# Nanobody mutations against UPF0145 protein DI628_01160

The target is UPF0145 protein DI628_01160 from Pseudomonadota.

Target sequence: MLMITTNSVEGYRIRKYGPLVASEVVMGTNLFRDFFAKVRDVVGGRSGAFQEALKDARELVLQEMQEQAVAEGCNAVIGIDLDYGEISGGDKTMLLVAAQGTAVFIEPM

Starting nanobody, numbered sequentially: QVQLVESGGGLVQAGGSLRLSCAASGNISIYYKMGWYRQTPGSQRELVATILIDRRIGAGNTNYVDSVKGRFTISGDNAKNTVYLQMSSLKPEDTAVYYCNLENLIYFPGEDYNYWGQGTQVTVSS

Computed backbone of the complex, before any changes:
Amino acid sequence: MLMITTNSVEGYRIRKYGPLVASEVVMGTNLFRDFFAKVRDVVGGRSGAFQEALKDARELVLQEMQEQAVAEGCNAVIGIDLDYGEISGGDKTMLLVAAQGTAVFIEPM
Amino acid sequence: QVQLVESGGGLVQAGGSLRLSCAASGNISIYYKMGWYRQTPGSQRELVATILIDRRIGAGNTNYVDSVKGRFTISGDNAKNTVYLQMSSLKPEDTAVYYCNLENLIYFPGEDYNYWGQGTQVTVSS
């Protein structure tokens, strides 16, 4: 499925506007240091391991949004915005990866 | 949801060995921690050993409680989502119910991320 940040697809028209689709995942910050400090030392790629984990979180979010769009009879998601944030509560902090977009049905002009 | 199935417990004489297994199934994150905890009646559940797992590259770093260092070894089988605890030089104080634990690094909000097995009894006779 086409998942893009722009509000339109060149050469296509929007036949149907579906709803807002959105998803979020949490990365537990307690395990974060355990994984990325040690994985970095073993594999030798310090920023690469963290970037891969963010990529995996992002892919989960986008896959969930795609499933929402399919359930609404749509074939694309446009206007996608990705957000990364910290959630703090009690003595714990967590990293949030979130996205939202508009489900649409597009067809060639 | 994650299910954990433990096996390998039993009765063994002091100085002997056992191998515990824990097979995980369900919605397991690409990055997760597995481990073994143990508990005796009237006491809190105690950490025994943990292992970090990246499903793409395999088992990573391990950690042990001081009382089992040099005697117990935790390992993972990346292909089977299974971890093992090889217990050697067993002592009567190792007698406990051993629980498998899995903690996902990445999860959807409101979903459980911390899972426990049913427990398996290890009894070390003097």
């Amino acid at each position: 499925m086409l998942m893009i940040t722009t509000n339109s697809v060149e050469g296509y028209r929007i036949r149907k506007y579906g709803p807002l689709v959105a998803s979020e995942v949490v990365m537990g910050t307690n395990l974060f240091r355990d994984f990325f400090a040690k994985v970095r030392d073993v594999v030798g790629g310090r920023s690469g391991a963290f970037q891969e984990a963010l990529k995996d979180a992002r892919e989960l979010v986008l896959q969930e949004m795609q499933e929402q769009a399919v359930a609404e009879g749509c074939n694309a998601v446009i206007g996608i915005d990705l957000d990364y944030g910290e959630i703090s509560g009690g003595d714990k902090t967590m990293l949030l990866v979130a996205a939202q977009g508009t489900a649409v049905f597009i067809e060639p002009m | 949801q994650v299910q954990l199935v433990e096996s390998g417990g039993g009765l063994v004489q002091a100085g002997g060995s056992l191998r515990l297994s824990c097979a995980a199934s369900g919605n397991i994150s690409i990055y997760y921690k597995m481990g073994w905890y143990r508990q005796t009646p009237g006491s809190q559940r105690e950490l025994v050993a943990t292992i970090l797992i990246d499903r793409r590259i395999g088992a990573g770093n391990t950690n042990y409680v001081d009382s089992v260092k040099g005697r117990f070894t935790i390992s993972g089988d990346n292909a089977k989502n299974t971890v093992y605890l090889q217990m050697s030089s067993l002592k009567p104080e190792d007698t406990a119910v051993y629980y498998c634990n899995l903690e996902n690094l990445i999860y959807f909000p409101g979903e459980d991320y911390n899972y426990w097995g049913q427990g398996t009894q290890v009894t070390v006779s003097s």

All structures and mutation effects here come from computer prediction rather than measurement.

## Step 1: F108A

F108A reduces predicted binding relative to the starting design, our first reference. In CDR3, F108 lies against target V25 and E64. Alanine leaves the model unsure where the nanobody sits, suggesting that the ring provides useful surface.

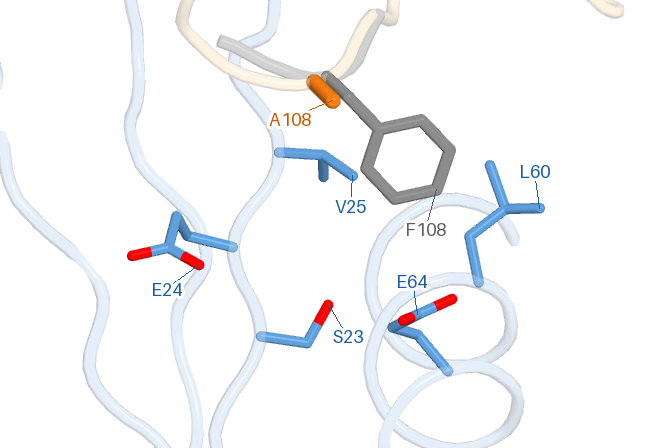
F108A near target V25 and E64, with the old side chain gray, the new one orange and target residues blue. Dashes in these pictures mark polar contacts in a single prediction; the text goes by what most predictions agree on, which may be fewer bonds.

## Step 2: E103G

E103G makes a poorer predicted binder. CDR3's E103 touches target L31, whereas glycine has no consistent partner. Binder Y31 and I106 pick up target F32, but binder L105 loses target F36. Glutamate may help hold this patch together.

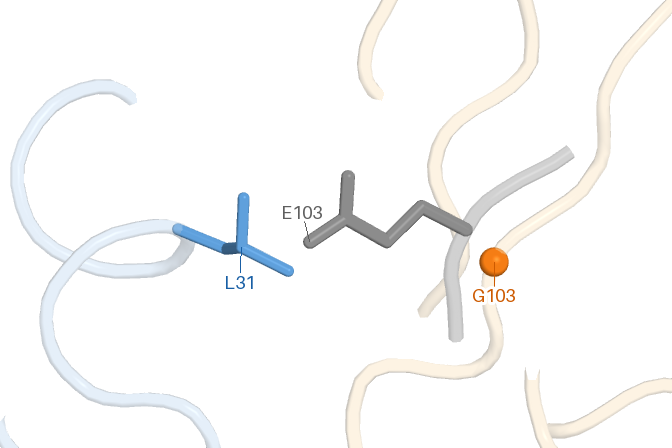
E103G beside target L31.

## Step 3: L52G

With L52G, predicted binding is improved, and this becomes the reference. CDR2's leucine rests against target D34 and F35; glycine only grazes F35 and F36. Target F35 trades binder Y31 for binder K33 and T50, while Y31 reaches target F32. Removing the side chain probably makes room for the target's aromatic helix.

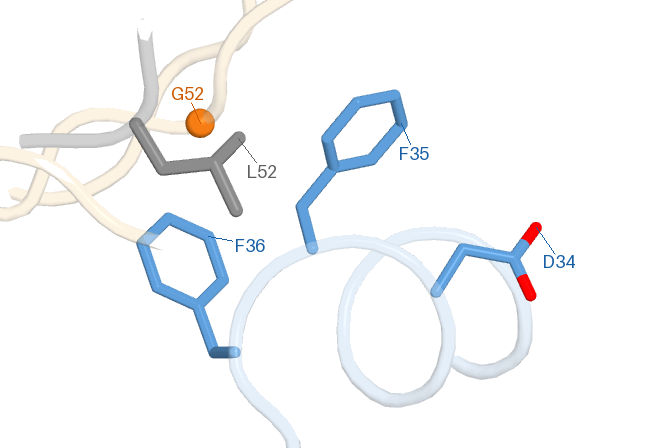
L52G beside target D34, F35 and F36.

## Step 4: I30P

Predicted binding is reduced by I30P. This CDR1 position still touches target D56, but the nanobody shifts. Binder Y31 exchanges target F32 and F36 for L31 and F35, and binder K33 loses target F35. Proline's constrained backbone may reshape the loop unfavorably.

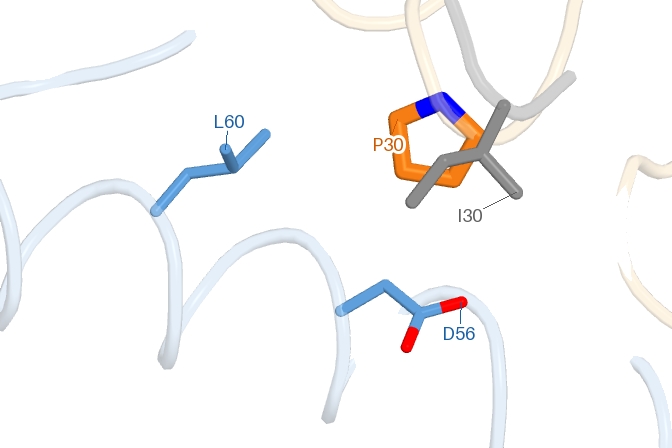
I30P near target D56 and L60.

## Step 5: F108L

F108L gives a poorer predicted binder. Leucine keeps the contact with target E64 but loses V25. Together with the alanine result, this suggests that hydrophobicity alone is insufficient and the ring's reach matters.

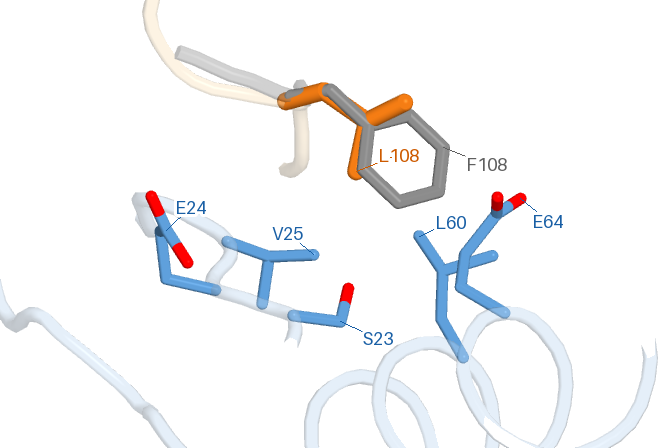
F108L near target V25 and E64.

## Step 6: Y32W and R56G

Together, Y32W and R56G reduce predicted binding. CDR1's Y32 only brushes target F36, while CDR2's R56 forms a salt bridge with target D56. Neither replacement holds a contact. The nanobody shifts, and binder R55 takes over the bridge. Losing R56 is a plausible cause, but the two mutations cannot be separated here.

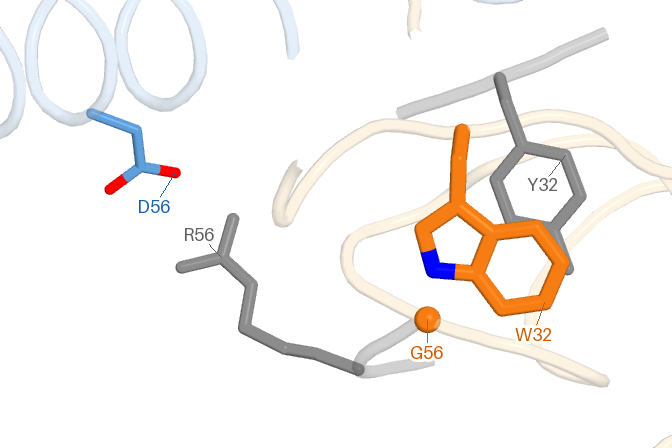
Y32W and R56G, with target D56.

## Step 7: L105P

L105P sharply reduces predicted binding. CDR3's L105 nestles against target L31, F32 and F36 and makes a backbone hydrogen bond with target G28. Proline yields no reliable placement. It lacks both leucine's reach and a backbone NH, so packing and hydrogen bonding could each suffer.

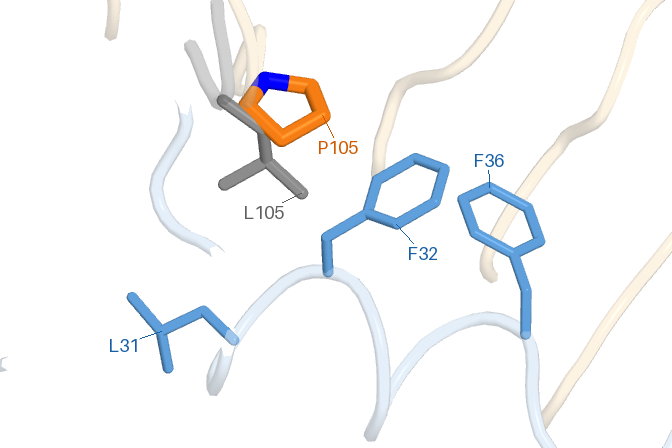
L105P near target L31, F32 and F36.

## Step 8: Y31K

Y31K produces a better predicted binder and is carried forward. The CDR1 tyrosine touches target F32, F36 and A53 and hydrogen-bonds to target D56. Lysine keeps F36 and forms salt bridges with target E52 and D56. Its hydrocarbon stem and positive tip seem well suited to a spot where aromatic and acidic residues meet.

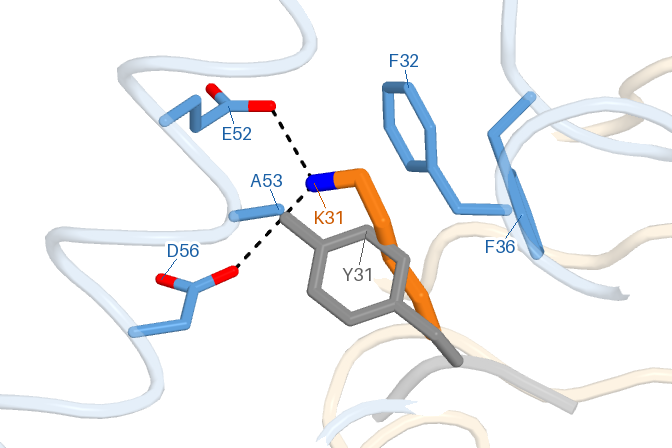
Y31K among target F32, F36, E52, A53 and D56.

## Step 9: D54E

After D54E, predicted binding is greatly reduced. CDR2's D54 sits near the similarly charged target E52, and the glutamate variant cannot be docked with confidence. A longer side chain might bring the negative charges closer or simply fit badly.

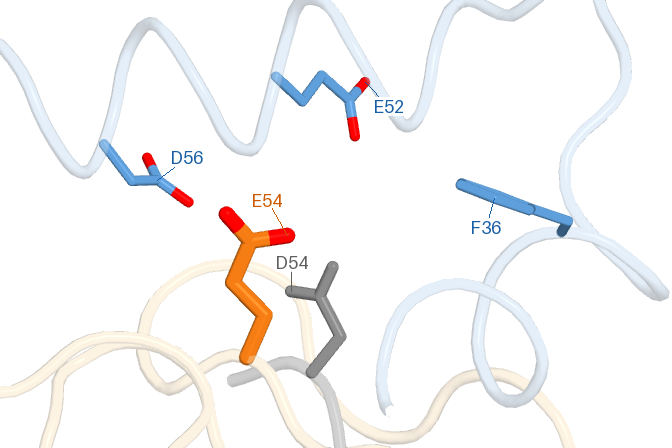
D54E near target F36, E52 and D56.

## Step 10: I30F

I30F improves predicted binding, giving a new reference. Phenylalanine lies against target D56 just as isoleucine does, and binder K31 actually loses its salt bridge to that residue. These contacts do not explain the gain.

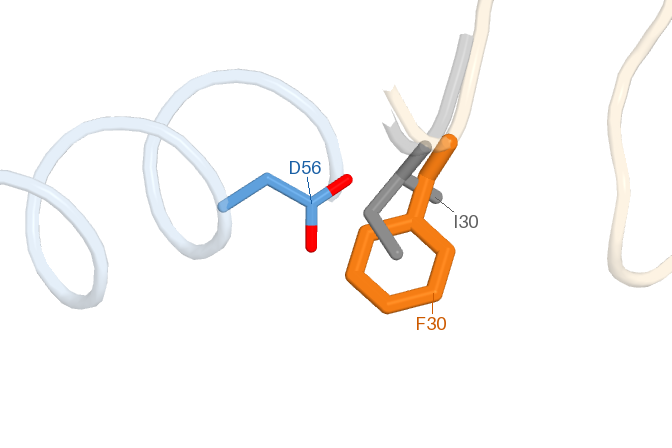
I30F beside target D56.

## Step 11: T50A

Predicted binding is essentially unchanged by T50A, so the reference keeps threonine. Either residue at this CDR2 position touches target F35. With alanine, binder framework residue N61 hydrogen-bonds to the backbone of target A37, and binder N63 reaches target F35. Extra contacts do not necessarily mean a better prediction.

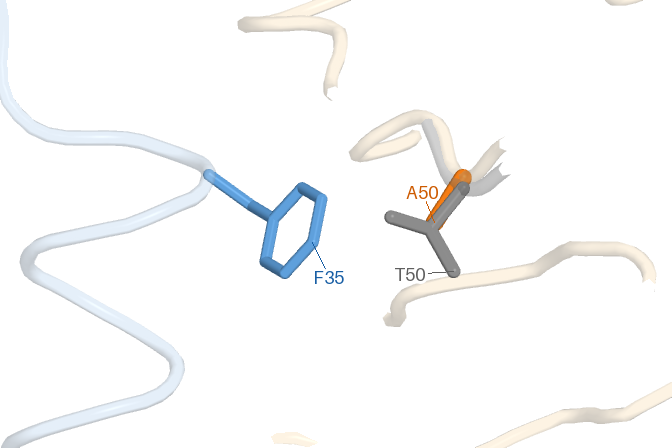
T50A beside target F35.

## Step 12: G52A

G52A makes a much poorer predicted binder. Unlike glycine, alanine contacts target F35 directly, while binder K33 and T50 lose it. Binder R56 also loses its salt bridge to target E52, though binder K33 gains one to target D34. Since glycine also beats leucine, even a methyl group may take up space that F35 needs.

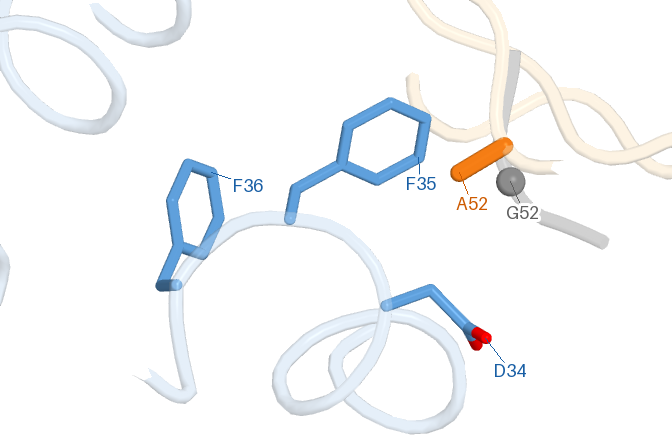
G52A beside target D34, F35 and F36.

## Step 13: R56Y

With R56Y, predicted binding is strongly reduced. In the reference, binder R56 forms salt bridges with target E52 and D56. Neutral tyrosine cannot replace them, and no dependable complex emerges. This acidic patch appears to favor a positive partner, consistent with step 6.

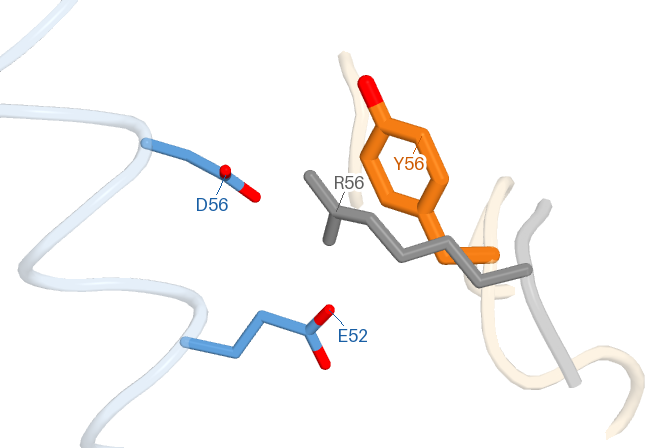
R56Y near target E52 and D56.

## Step 14: E103A

E103A is a far poorer predicted binder. It trims the side chain that touches target L31, and the binding mode becomes uncertain. Glycine also fares worse here, so glutamate's length or charge probably matters, although that modest contact hardly explains so large a drop.

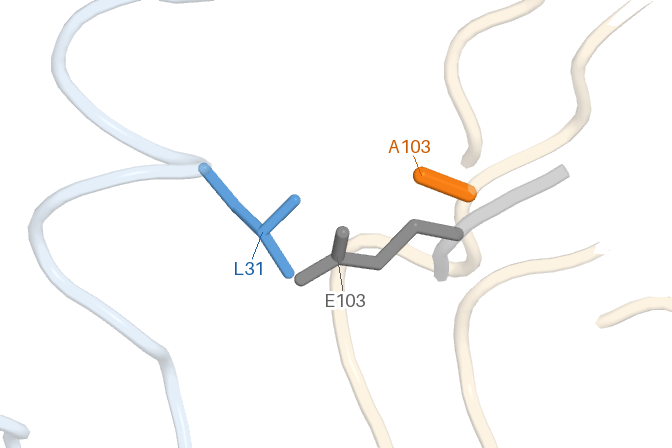
E103A beside target L31.

## Step 15: L105I and Y107R

Combining L105I and Y107R reduces predicted binding substantially. Binder L105 touches target M27, L31 and F32, and binder Y107 lies over target V26. Their backbones hydrogen-bond to target G28 and V26, respectively. The double mutant has no trustworthy placement. Branching close to the backbone at 105 or a new charge at 107 could disturb this strand pairing, but neither is isolated.

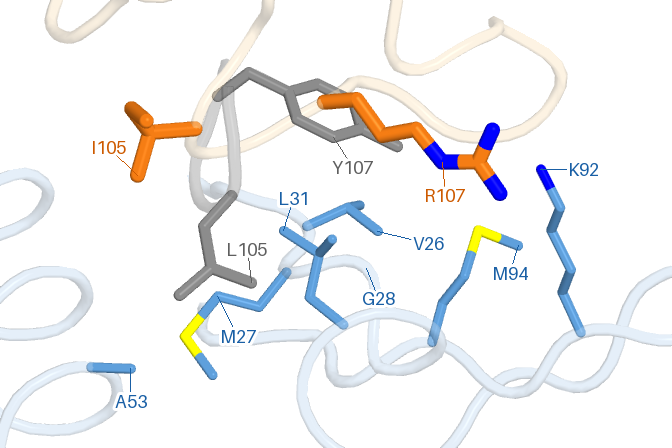
L105I and Y107R near target V26, M27, G28 and L31.

## Step 16: D54W

Predicted binding is heavily reduced with D54W. Tryptophan removes the negative charge near target E52, yet the model finds no convincing arrangement. Repulsion alone therefore cannot explain both results at this position. Both replacements are larger than aspartate, so space or loop shape may be the constraint.

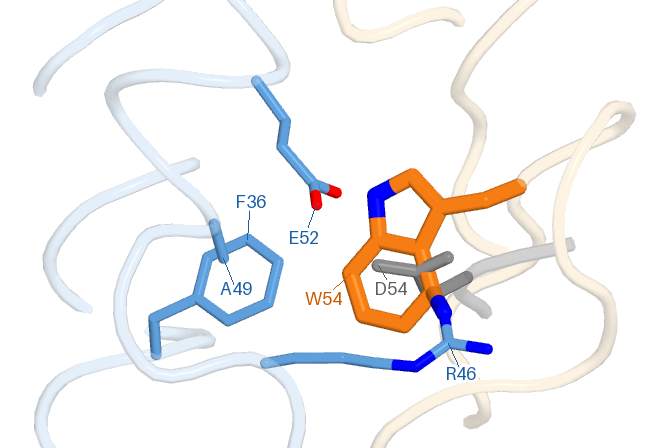
D54W near target F36, A49 and E52.

## Step 17: T50A and P109V

T50A with P109V improves predicted binding, and both enter the reference. Binder A50 still touches target F35, and the N61 and N63 contacts from step 11 return. In CDR3, V109 keeps proline's contacts with target E24 and V25 and adds a backbone hydrogen bond to E24. Valine has the NH that proline lacks, which likely extends the strand pairing. Because T50A alone makes no clear difference on the same reference, P109V probably supplies the gain, though it is not tested alone.

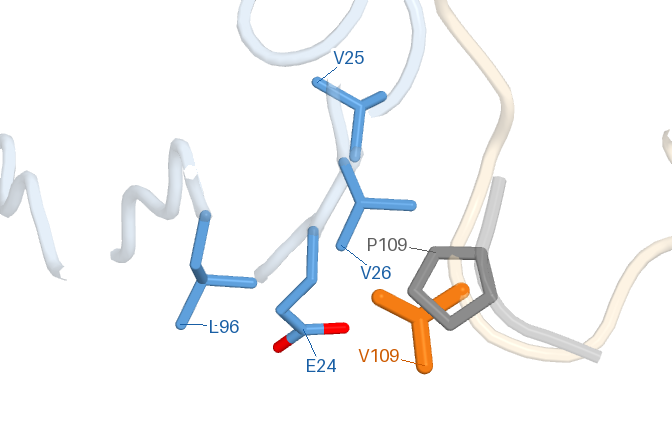
P109V near target E24, V25 and V26.

## The resulting design

The best design overall carries I30F, Y31K, T50A, L52G and P109V. It is a far better predicted binder than the start, with a confidently modelled interface.

Final sequence: QVQLVESGGGLVQAGGSLRLSCAASGNISFKYKMGWYRQTPGSQRELVAAIGIDRRIGAGNTNYVDSVKGRFTISGDNAKNTVYLQMSSLKPEDTAVYYCNLENLIYFVGEDYNYWGQGTQVTVSS

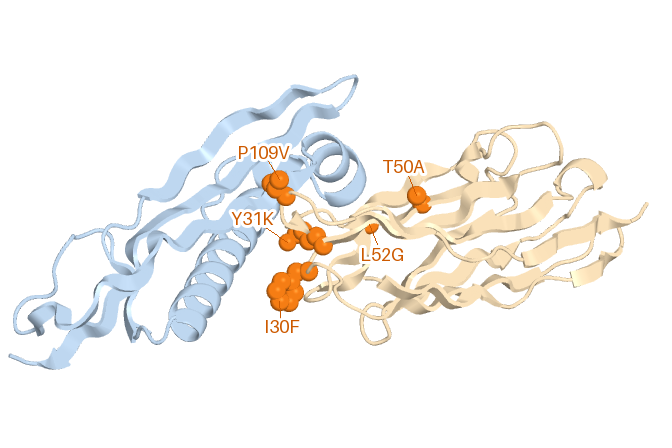
The final complex, with the target pale blue, the nanobody pale orange and mutated side chains as orange spheres.

## What this target wants

Along the target's strand, the predictions favor a CDR3 that pairs backbone to backbone: binder L105 with target G28, Y107 with V26, and V109 with E24. Hydrophobic side chains support this pairing, including binder L105 against target M27, L31 and F32, and binder I106 against target V25, M27, A53 and A57. Binder position 108 does better with phenylalanine than with alanine or leucine, and proline is disfavored at 105 and probably 109.

Around target F35, the predictions favor leaving room, with glycine at binder position 52 and alanine or threonine at 50. The acidic target residues E52 and D56 favor long, positive partners, supplied by binder K31 and R56. Nearby, binder position 30 prefers phenylalanine to isoleucine, and isoleucine to proline.

The predictions also argue against shortening binder E103 or enlarging binder D54, even though the first makes little contact and the second sits beside a like charge.